# Redesigning a minibinder against a YjgH family protein

Target, a YjgH family protein from leotiomyceta: MSTTGINPSRTKIRYTTGNPYEQRYGYDRAIRKGSFIFVSGTTAIDKTTGVLQAPGNAYDQAGFAMRECISAVEALDGKKEDICRIRIFVAGGACQKHDNTEAIGKQFRENFVTSLKDADVGIAATMIVVGEGGFVDPEMLVEVEVDAIVL

Starting binder, 90 residues: GGDPNYEYHYSVVKVKDKAGKEKLLALDIIKIGDKVTLRAVLTNIDPAAPDFKQLKREYTFPKEELLAAMKDKKALAKLQKKAGKLINAQ

Folding the sequences together gives this model.
Amino acid sequence: MSTTGINPSRTKIRYTTGNPYEQRYGYDRAIRKGSFIFVSGTTAIDKTTGVLQAPGNAYDQAGFAMRECISAVEALDGKKEDICRIRIFVAGGACQKHDNTEAIGKQFRENFVTSLKDADVGIAATMIVVGEGGFVDPEMLVEVEVDAIVL
Amino acid sequence: GGDPNYEYHYSVVKVKDKAGKEKLLALDIIKIGDKVTLRAVLTNIDPAAPDFKQLKREYTFPKEELLAAMKDKKALAKLQKKAGKLINAQ
Repeated sequence: MSTTGINPSRTKIRYTTGNPYEQRYGYDRAIRKGSFIFVSGTTAIDKTTGVLQAPGNAYDQAGFAMRECISAVEALDGKKEDICRIRIFVAGGACQKHDNTEAIGKQFRENFVTSLKDADVGIAATMIVVGEGGFVDPEMLVEVEVDAIVL
Repeated sequence: GGDPNYEYHYSVVKVKDKAGKEKLLALDIIKIGDKVTLRAVLTNIDPAAPDFKQLKREYTFPKEELLAAMKDKKALAKLQKKAGKLINAQ
């Protein structure tokens, strides 16, 4: 049923996918309210199958996760260059013997720095290594969230 | 880019479980240096359904068979059939 009369700038526009964690934990892939788009923490899950991709490879998982974040922004009528903030969570703990931060950082630069024209470059970024059991699936090596502003 | 010693091949095919219900079989062939492994994942068709479940298994196959499946569609189809039988026996 139509909700005519609702002011779109005051309402939340929801974007959801086939990623099973959305239904399981009751969250959306992304939310837009007015000019702001917020993308939930995103991993290398294939949203069409629910299967985590690229097990054992943080570079590839970061690529999948970052591209899904960009797709979510685009699904809510934003663009990659509208992304102003990225937070990157890296799997740590006793079982992680090598430093995946360099590989994930390379993927970040490829998606958000070297792939943009000079006028569009610029992003606030945080990378944090999370402790043992920090992700819901032990095969997850990286989780990414982004915020975008569409003016 | 990425790790030059890591190669990853991902495929998905529809299969039927013992009860004849359609499922998806995802295969991950992972090559790290000289070592090649296979991870199989059997899932419900709709990952967004509230009853969505996954069954994950690692299986040992001859290295040459896995490498062939990374490069050749007929070899991949044979591997998918073999892995499907193994995981459905679980």

The site centred on a target loop from Asp46 to Asn57, flanked by Gly18, Pro20 and Glu139. The binder faced it with four strands and a loop. All structures and verdicts here came from computation, and no affinity was measured. Each variant was built on the reference, the best design up to that point.

## 1. p.Tyr8Met + p.Arg39Val

Binder Tyr8 lay against target Gln53, Ala54 and Pro55, hydrogen-bonding to the Ala54 backbone. Binder Arg39 reached target Pro55, the Leu52 backbone and, through a salt bridge, Glu139.

This variant was a weaker predicted binder than the reference. Met8 kept only Ala54, Val39 made no lasting contact, and binder Lys56 lost its salt bridge to target Asp137. Shedding these polar contacts probably contributed.

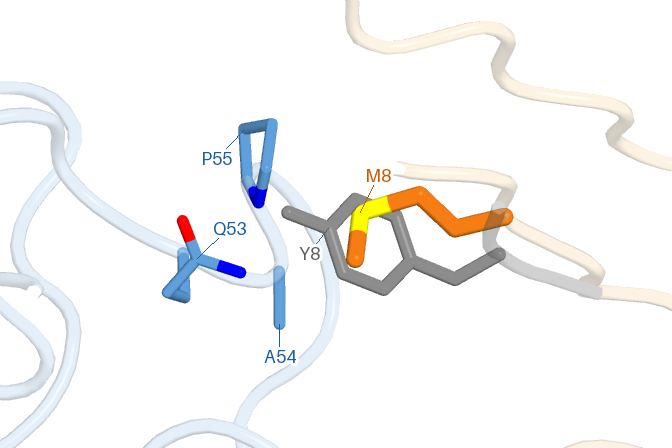
Close-up of p.Tyr8Met by target Gln53, Ala54 and Pro55, with the old side chain gray, the new one orange and the target blue. Throughout, dashed lines are the polar contacts of just the one model drawn; the description keeps to bonds found in a majority of the models.

## 2. p.Val41Tyr + p.Pro47Lys

Binder Val41 touched target Val51, while binder Pro47 rested on target Gly18, Thr48 and Thr49.

The computed verdict was an equivalent binder. Both replacements kept those partners, and Lys47 added a hydrogen bond to the Thr48 backbone. Gains and losses elsewhere may have balanced.

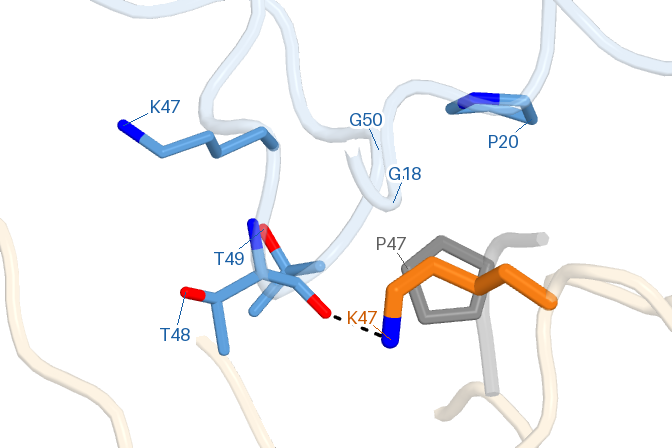
p.Pro47Lys near target Gly18, Thr48 and Thr49.

## 3. p.Gln54Ile + p.Leu55Ile

Binder Gln54 hydrogen-bonded to the backbone of target Gly50; its neighbour Leu55 had no regular partner.

The pair was predicted to be a setback. Ile54 only grazed Gly50, Ile55 stayed off the target, and binder Arg39 and Ala48 each lost a contact. Short, branched isoleucine may have lacked the reach to replace the bond with packing.

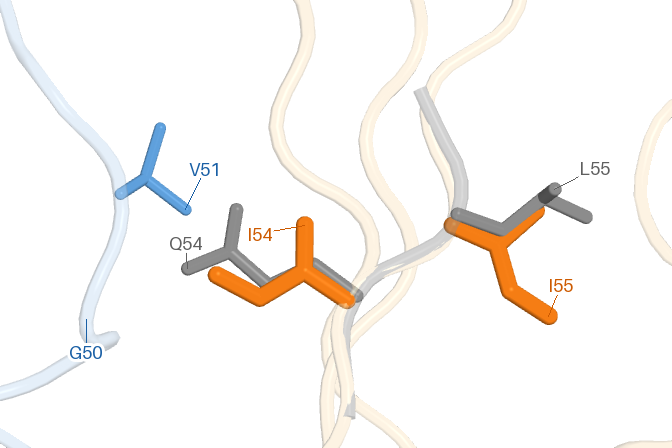
p.Gln54Ile + p.Leu55Ile with target Gly50 and Val51.

## 4. p.Val41Thr + p.Leu86Lys

Binder Val41 sat against target Val51. Leu86, in the binder's second helix, made no persistent target contact.

The modelled complex seemed more tightly bound, and this variant became the reference. Similarly shaped Thr41 still met Val51, Lys86 gained no partner, and binder Arg39 let go of target Leu52 and Pro55. The contacts did not explain the gain.

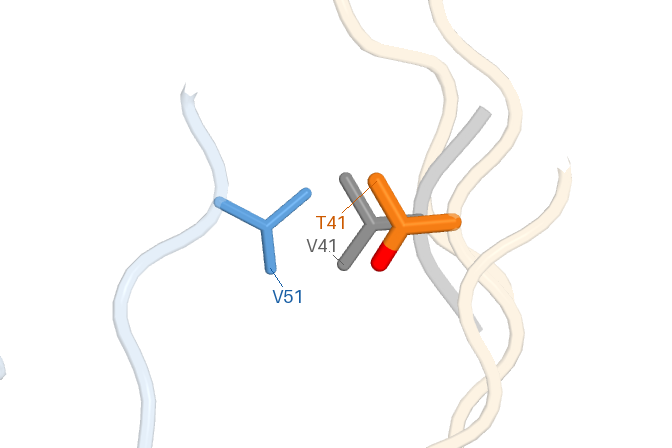
p.Val41Thr beside target Val51.

## 5. p.Gly1Ser + p.Tyr10Ala

Binder Gly1 brushed target Tyr59. Binder Tyr10 hydrogen-bonded to target Asp46 and Thr49 and leaned on Asp46 and Gln53.

Predicted binding was no different from the reference. Ser1 remained peripheral, Ala10 lost the tyrosine's contacts, and binder Arg39 regained target Pro55. Despite its many contacts, Tyr10 appeared dispensable here.

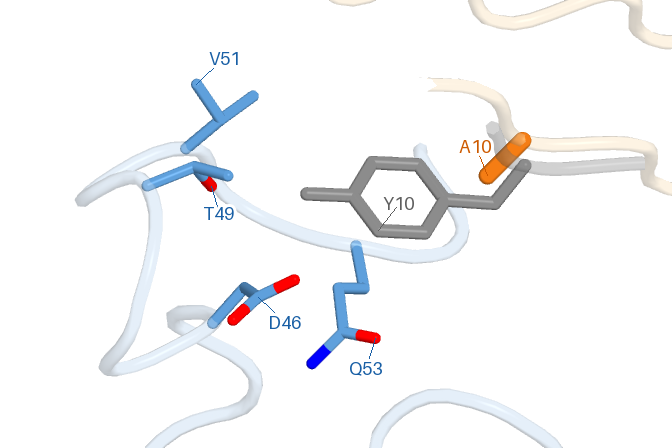
p.Tyr10Ala facing target Asp46, Thr49 and Gln53.

## 6. p.Gln54Ala + p.Lys56Tyr

On the binder's fourth strand, Gln54 bonded to the target Gly50 backbone and Lys56 paired with target Glu139.

The computed verdict was a severely impaired binder, with no reliable placement on the target. Losing both reach and a complementary charge may have released this strand.

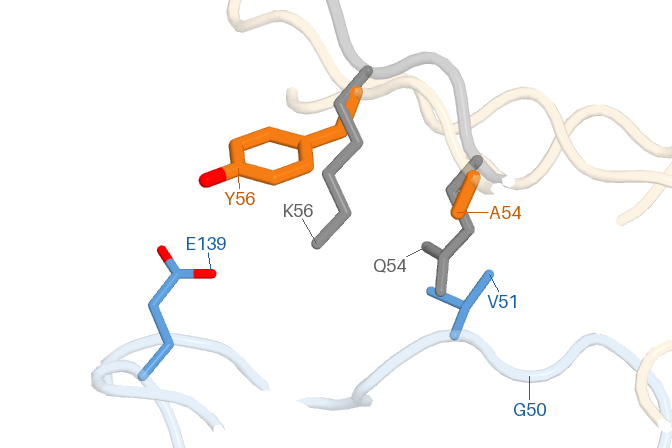
p.Gln54Ala + p.Lys56Tyr with target Gly50, Val51 and Glu139.

## 7. p.Gly2Ser + p.Ala48Ser

Binder Gly2 skimmed target Tyr59. Binder Ala48 touched target Gly18, and their backbones shared a hydrogen bond.

The prediction suggested a wash. Ser2 settled against Tyr59, while Ser48 stayed on Gly18 without the bond, possibly an even trade.

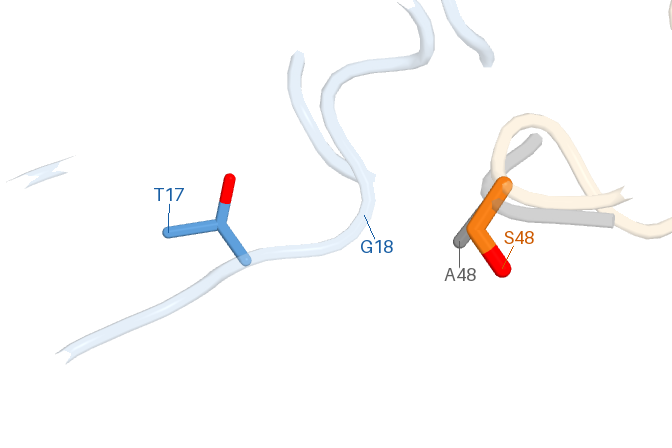
p.Ala48Ser near target Thr17 and Gly18.

## 8. p.Tyr6Phe + p.Ile30Ala

Binder Tyr6 touched target Asn57 and hydrogen-bonded to the Pro55 backbone. Binder Ile30 covered the same proline.

The modelled complex seemed more loosely bound. Phe6, lacking a hydroxyl, kept only Asn57; Ala30 fell short of the target; and binder Tyr8 slipped off Gln53 and Pro55. Together the changes probably loosened the grip around Pro55.

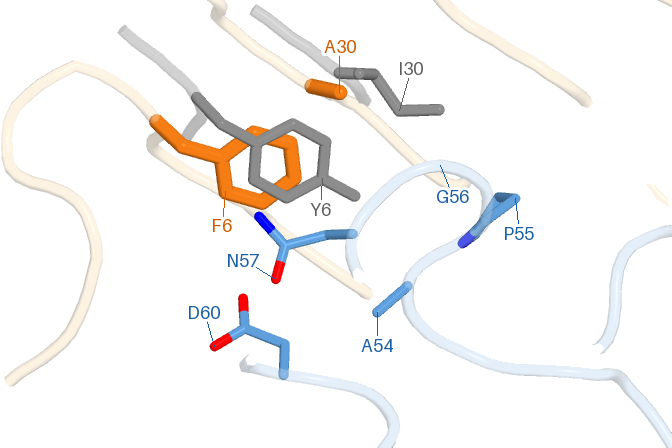
p.Tyr6Phe + p.Ile30Ala around target Pro55 and Asn57.

## 9. p.Leu24Ile + p.Ala26Lys

On the binder's second strand, Leu24 met target Thr49 and Ala26 only just reached target Val51.

This variant matched the reference in predicted binding. Ile24 eased off Thr49, Lys26 lay against Val51, and binder Tyr10 lost both hydrogen bonds, again suggesting they mattered little.

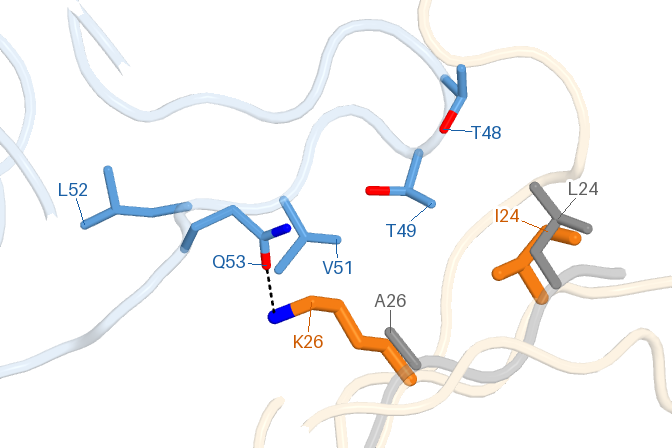
p.Leu24Ile + p.Ala26Lys by target Thr49 and Val51.

## 10. p.Asp3Lys + p.Tyr10Phe

Binder Asp3 grazed target Asn57, and binder Tyr10 bonded to target Asp46 and Thr49.

The computed verdict was a greatly impaired binder that could not be placed with confidence. Since Ala10 had been tolerated, lost hydrogen bonds were an insufficient explanation. The charge reversal, or a nonpolar ring beside Asp46, may have been responsible.

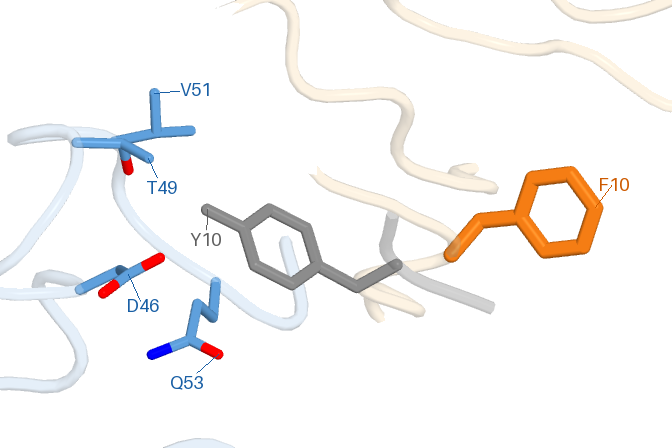
p.Tyr10Phe overlaid on the reference pose, near target Asp46, Thr49 and Gln53.

## 11. p.Tyr8Ile + p.Tyr10Asn

Binder Tyr8 spanned target Gln53 to Pro55, and binder Tyr10 engaged target Asp46, Thr49 and Gln53.

This was predicted to be a major setback, and no trustworthy binding arrangement emerged. Given the Ala10 result, losing the Tyr8 ring and its backbone bond was the likelier cause, though it was not tested alone.

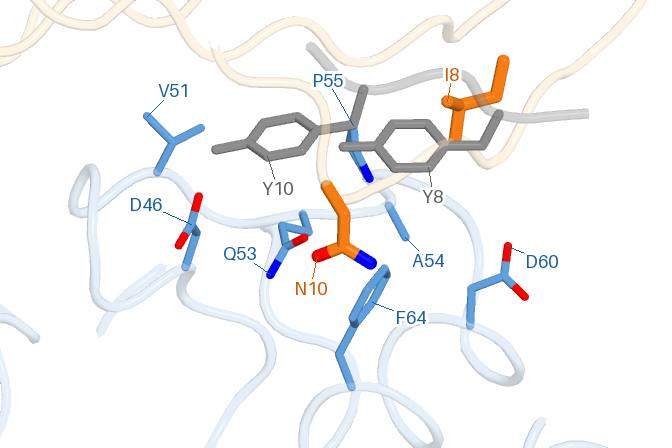
p.Tyr8Ile + p.Tyr10Asn overlaid on the reference pose, by target Asp46 and Gln53 to Pro55.

## 12. p.Gly1Phe + p.Ala48Ser

Binder Gly1 lightly touched target Tyr59, while binder Ala48 packed against and bonded to target Gly18.

The complex seemed more loosely bound in the prediction. Phe1 reached target Glu102, Ala103 and Lys106, outside the main site, and Ser48 again lacked the backbone bond. Ser48 had been tolerated in variant 7, so suspicion fell on the bulky ring among charged residues.

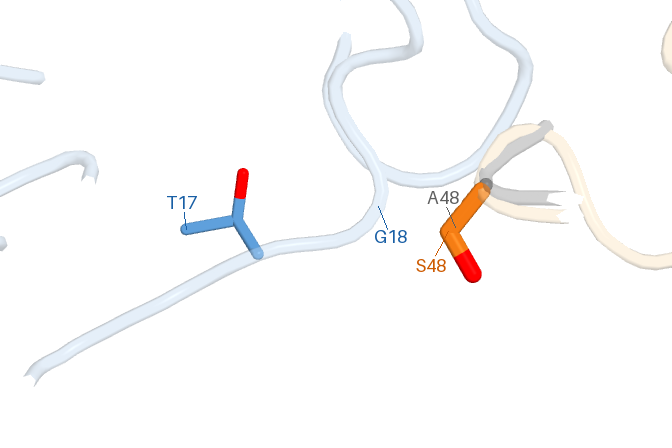
p.Ala48Ser beside target Thr17 and Gly18.

## 13. p.Tyr6Ile + p.Arg39Glu

Binder Tyr6 held target Pro55 and Asn57, and binder Arg39 formed a salt bridge with target Glu139.

This variant was a far weaker predicted binder, with no dependable position on the target. Glu39 may have repelled Glu139, while Ile6 could not supply the tyrosine's hydrogen bond.

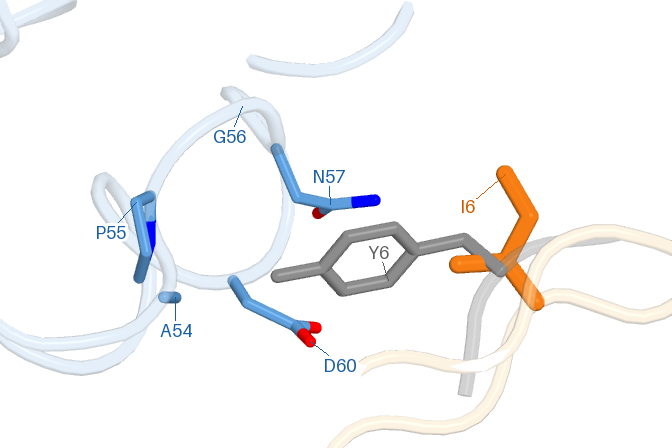
p.Tyr6Ile overlaid on the reference pose, near target Pro55 and Asn57.

## 14. p.Asp28Gln + p.Gln54Met

Binder Asp28 made only glancing contact with target Val51 and Pro55. Binder Gln54 bonded to the target Gly50 backbone.

The computed verdict was a greatly improved binder, which became the reference. Gln28 packed against Val51 and hydrogen-bonded to the target Leu52 backbone, while Met54 lay across Gly50 and Val51. Binder Tyr6, Tyr10 and Arg39 gained packing, although Leu24 and Phe52 lost some. A longer hydrogen-bond donor and a flexible nonpolar chain plausibly suited this stretch of backbone and valine, but their shares could not be separated.

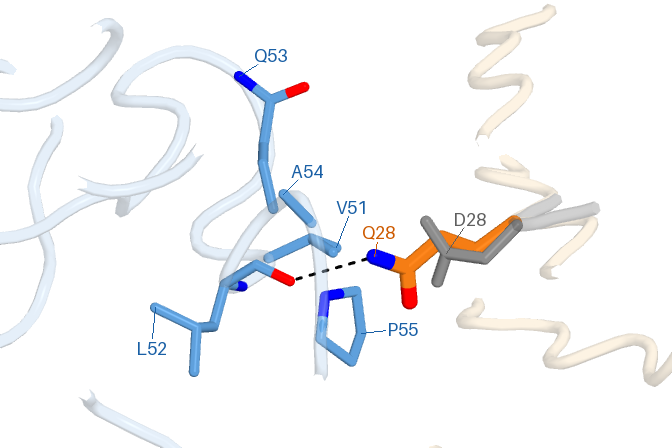
p.Asp28Gln along target Val51, Leu52 and Pro55.

## 15. p.Gly2Thr + p.Phe52His

Binder Gly2 brushed target Tyr59, and binder Phe52 rested on target Pro20.

Predicted binding made this a wash. Thr2 met target Tyr59 and Lys106, His52 only skimmed Pro20 and Thr49, and binder Met54 lost Val51. These shifts may have offset each other.

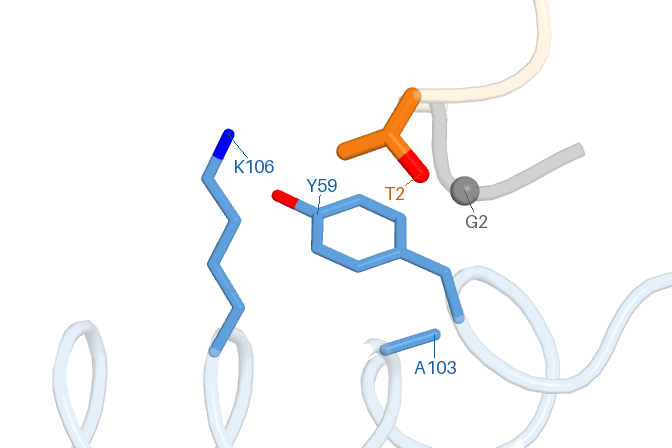
p.Gly2Thr near target Tyr59, Ala103 and Lys106.

## 16. p.Gln28Met + p.Met54Thr

Binder Gln28 engaged target Val51 and the Leu52 backbone; binder Met54 covered target Gly50 and Val51.

The modelled complex seemed much more loosely bound. Met28, unable to donate the hydrogen bond, touched Pro55 instead, and short Thr54 had no lasting partner. This supported the importance of the two positions as a pair.

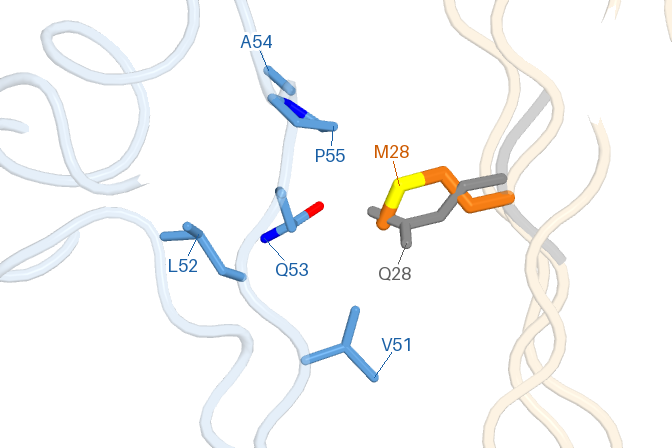
p.Gln28Met by target Val51, Leu52 and Pro55.

## 17. p.Asp3Glu + p.Met54Trp

Binder Asp3 scarcely reached target Asn57, while binder Met54 lay on target Gly50 and Val51.

This variant was predicted to bind more weakly than the reference. Glu3 bonded to Asn57, and Trp54 met target Pro20, Gly50 and the Thr49 backbone. However, neither Trp54 nor binder Tyr10 now packed against Val51, which may have outweighed the new hydrogen bonds.

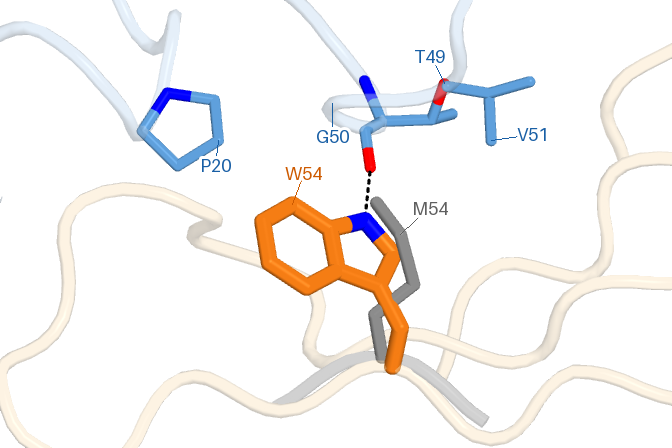
p.Met54Trp among target Pro20, Thr49, Gly50 and Val51.

## 18. p.Ala26Ile + p.Ile30Leu

Binder Ala26 grazed target Val51, and binder Ile30 sat on target Pro55.

The computed verdict was an equivalent binder. Ile26 reached target Thr49 and Val51 and Leu30 kept Pro55, but binder Tyr6, Gln28 and Arg39 each lost a packing contact. The added bulk seemed merely to redistribute packing.

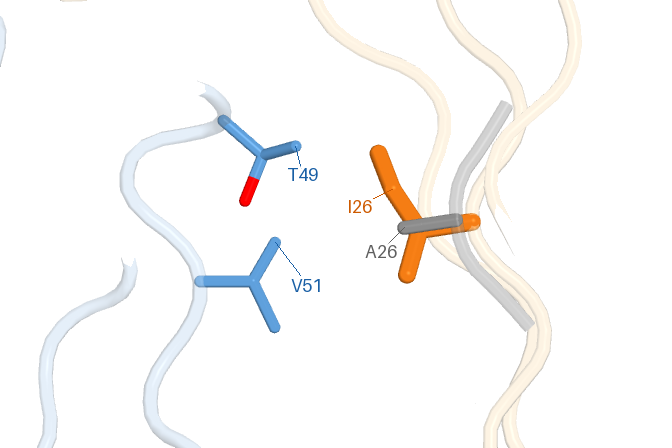
p.Ala26Ile facing target Thr49 and Val51.

## The final design and what the target favors

The best design was variant 14, carrying p.Asp28Gln + p.Val41Thr + p.Gln54Met + p.Leu86Lys. Its interface was confidently modelled, and its predicted binding far exceeded that of the start.

Final binder: GGDPNYEYHYSVVKVKDKAGKEKLLALQIIKIGDKVTLRATLTNIDPAAPDFKMLKREYTFPKEELLAAMKDKKALAKLQKKAGKKINAQ

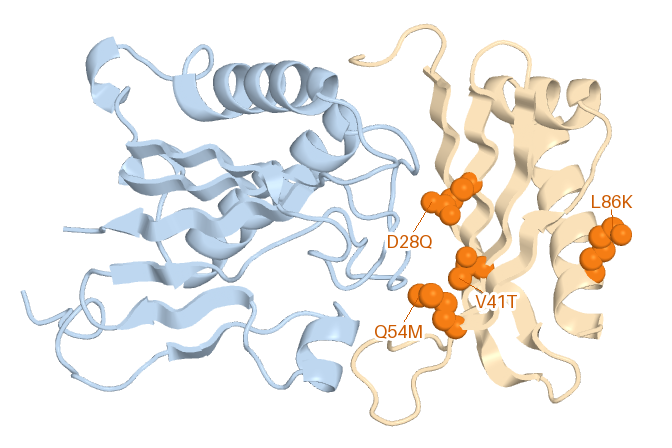
The final complex, with the target pale blue, the binder pale orange and the changed side chains as orange spheres.

The predictions favored a close fit along target Gly50 to Pro55, although changes always came in pairs, leaving individual roles inferred. Binder position 28 suited glutamine, bonding to the target Leu52 backbone, and position 54 suited long, flexible methionine over target Gly50 and Val51. Tyrosines at binder positions 6 and 8 combined packing with backbone hydrogen bonds, and isoleucine or leucine at 30 covered target Pro55. Positive side chains at binder 39 and 56 complemented target Glu139. Thr41 and Lys86 were favored together for unclear reasons.

Binder positions 2, 24, 26, 47, 48 and 52 tolerated the changes tried in at least one pairing, and position 10 accepted alanine, though variants with phenylalanine or asparagine there fared very poorly. The predictions argued against short, branched or very bulky residues at 54, an acid at 39, lysine at 3, a large ring at 1, and replacing Tyr6 or Tyr8.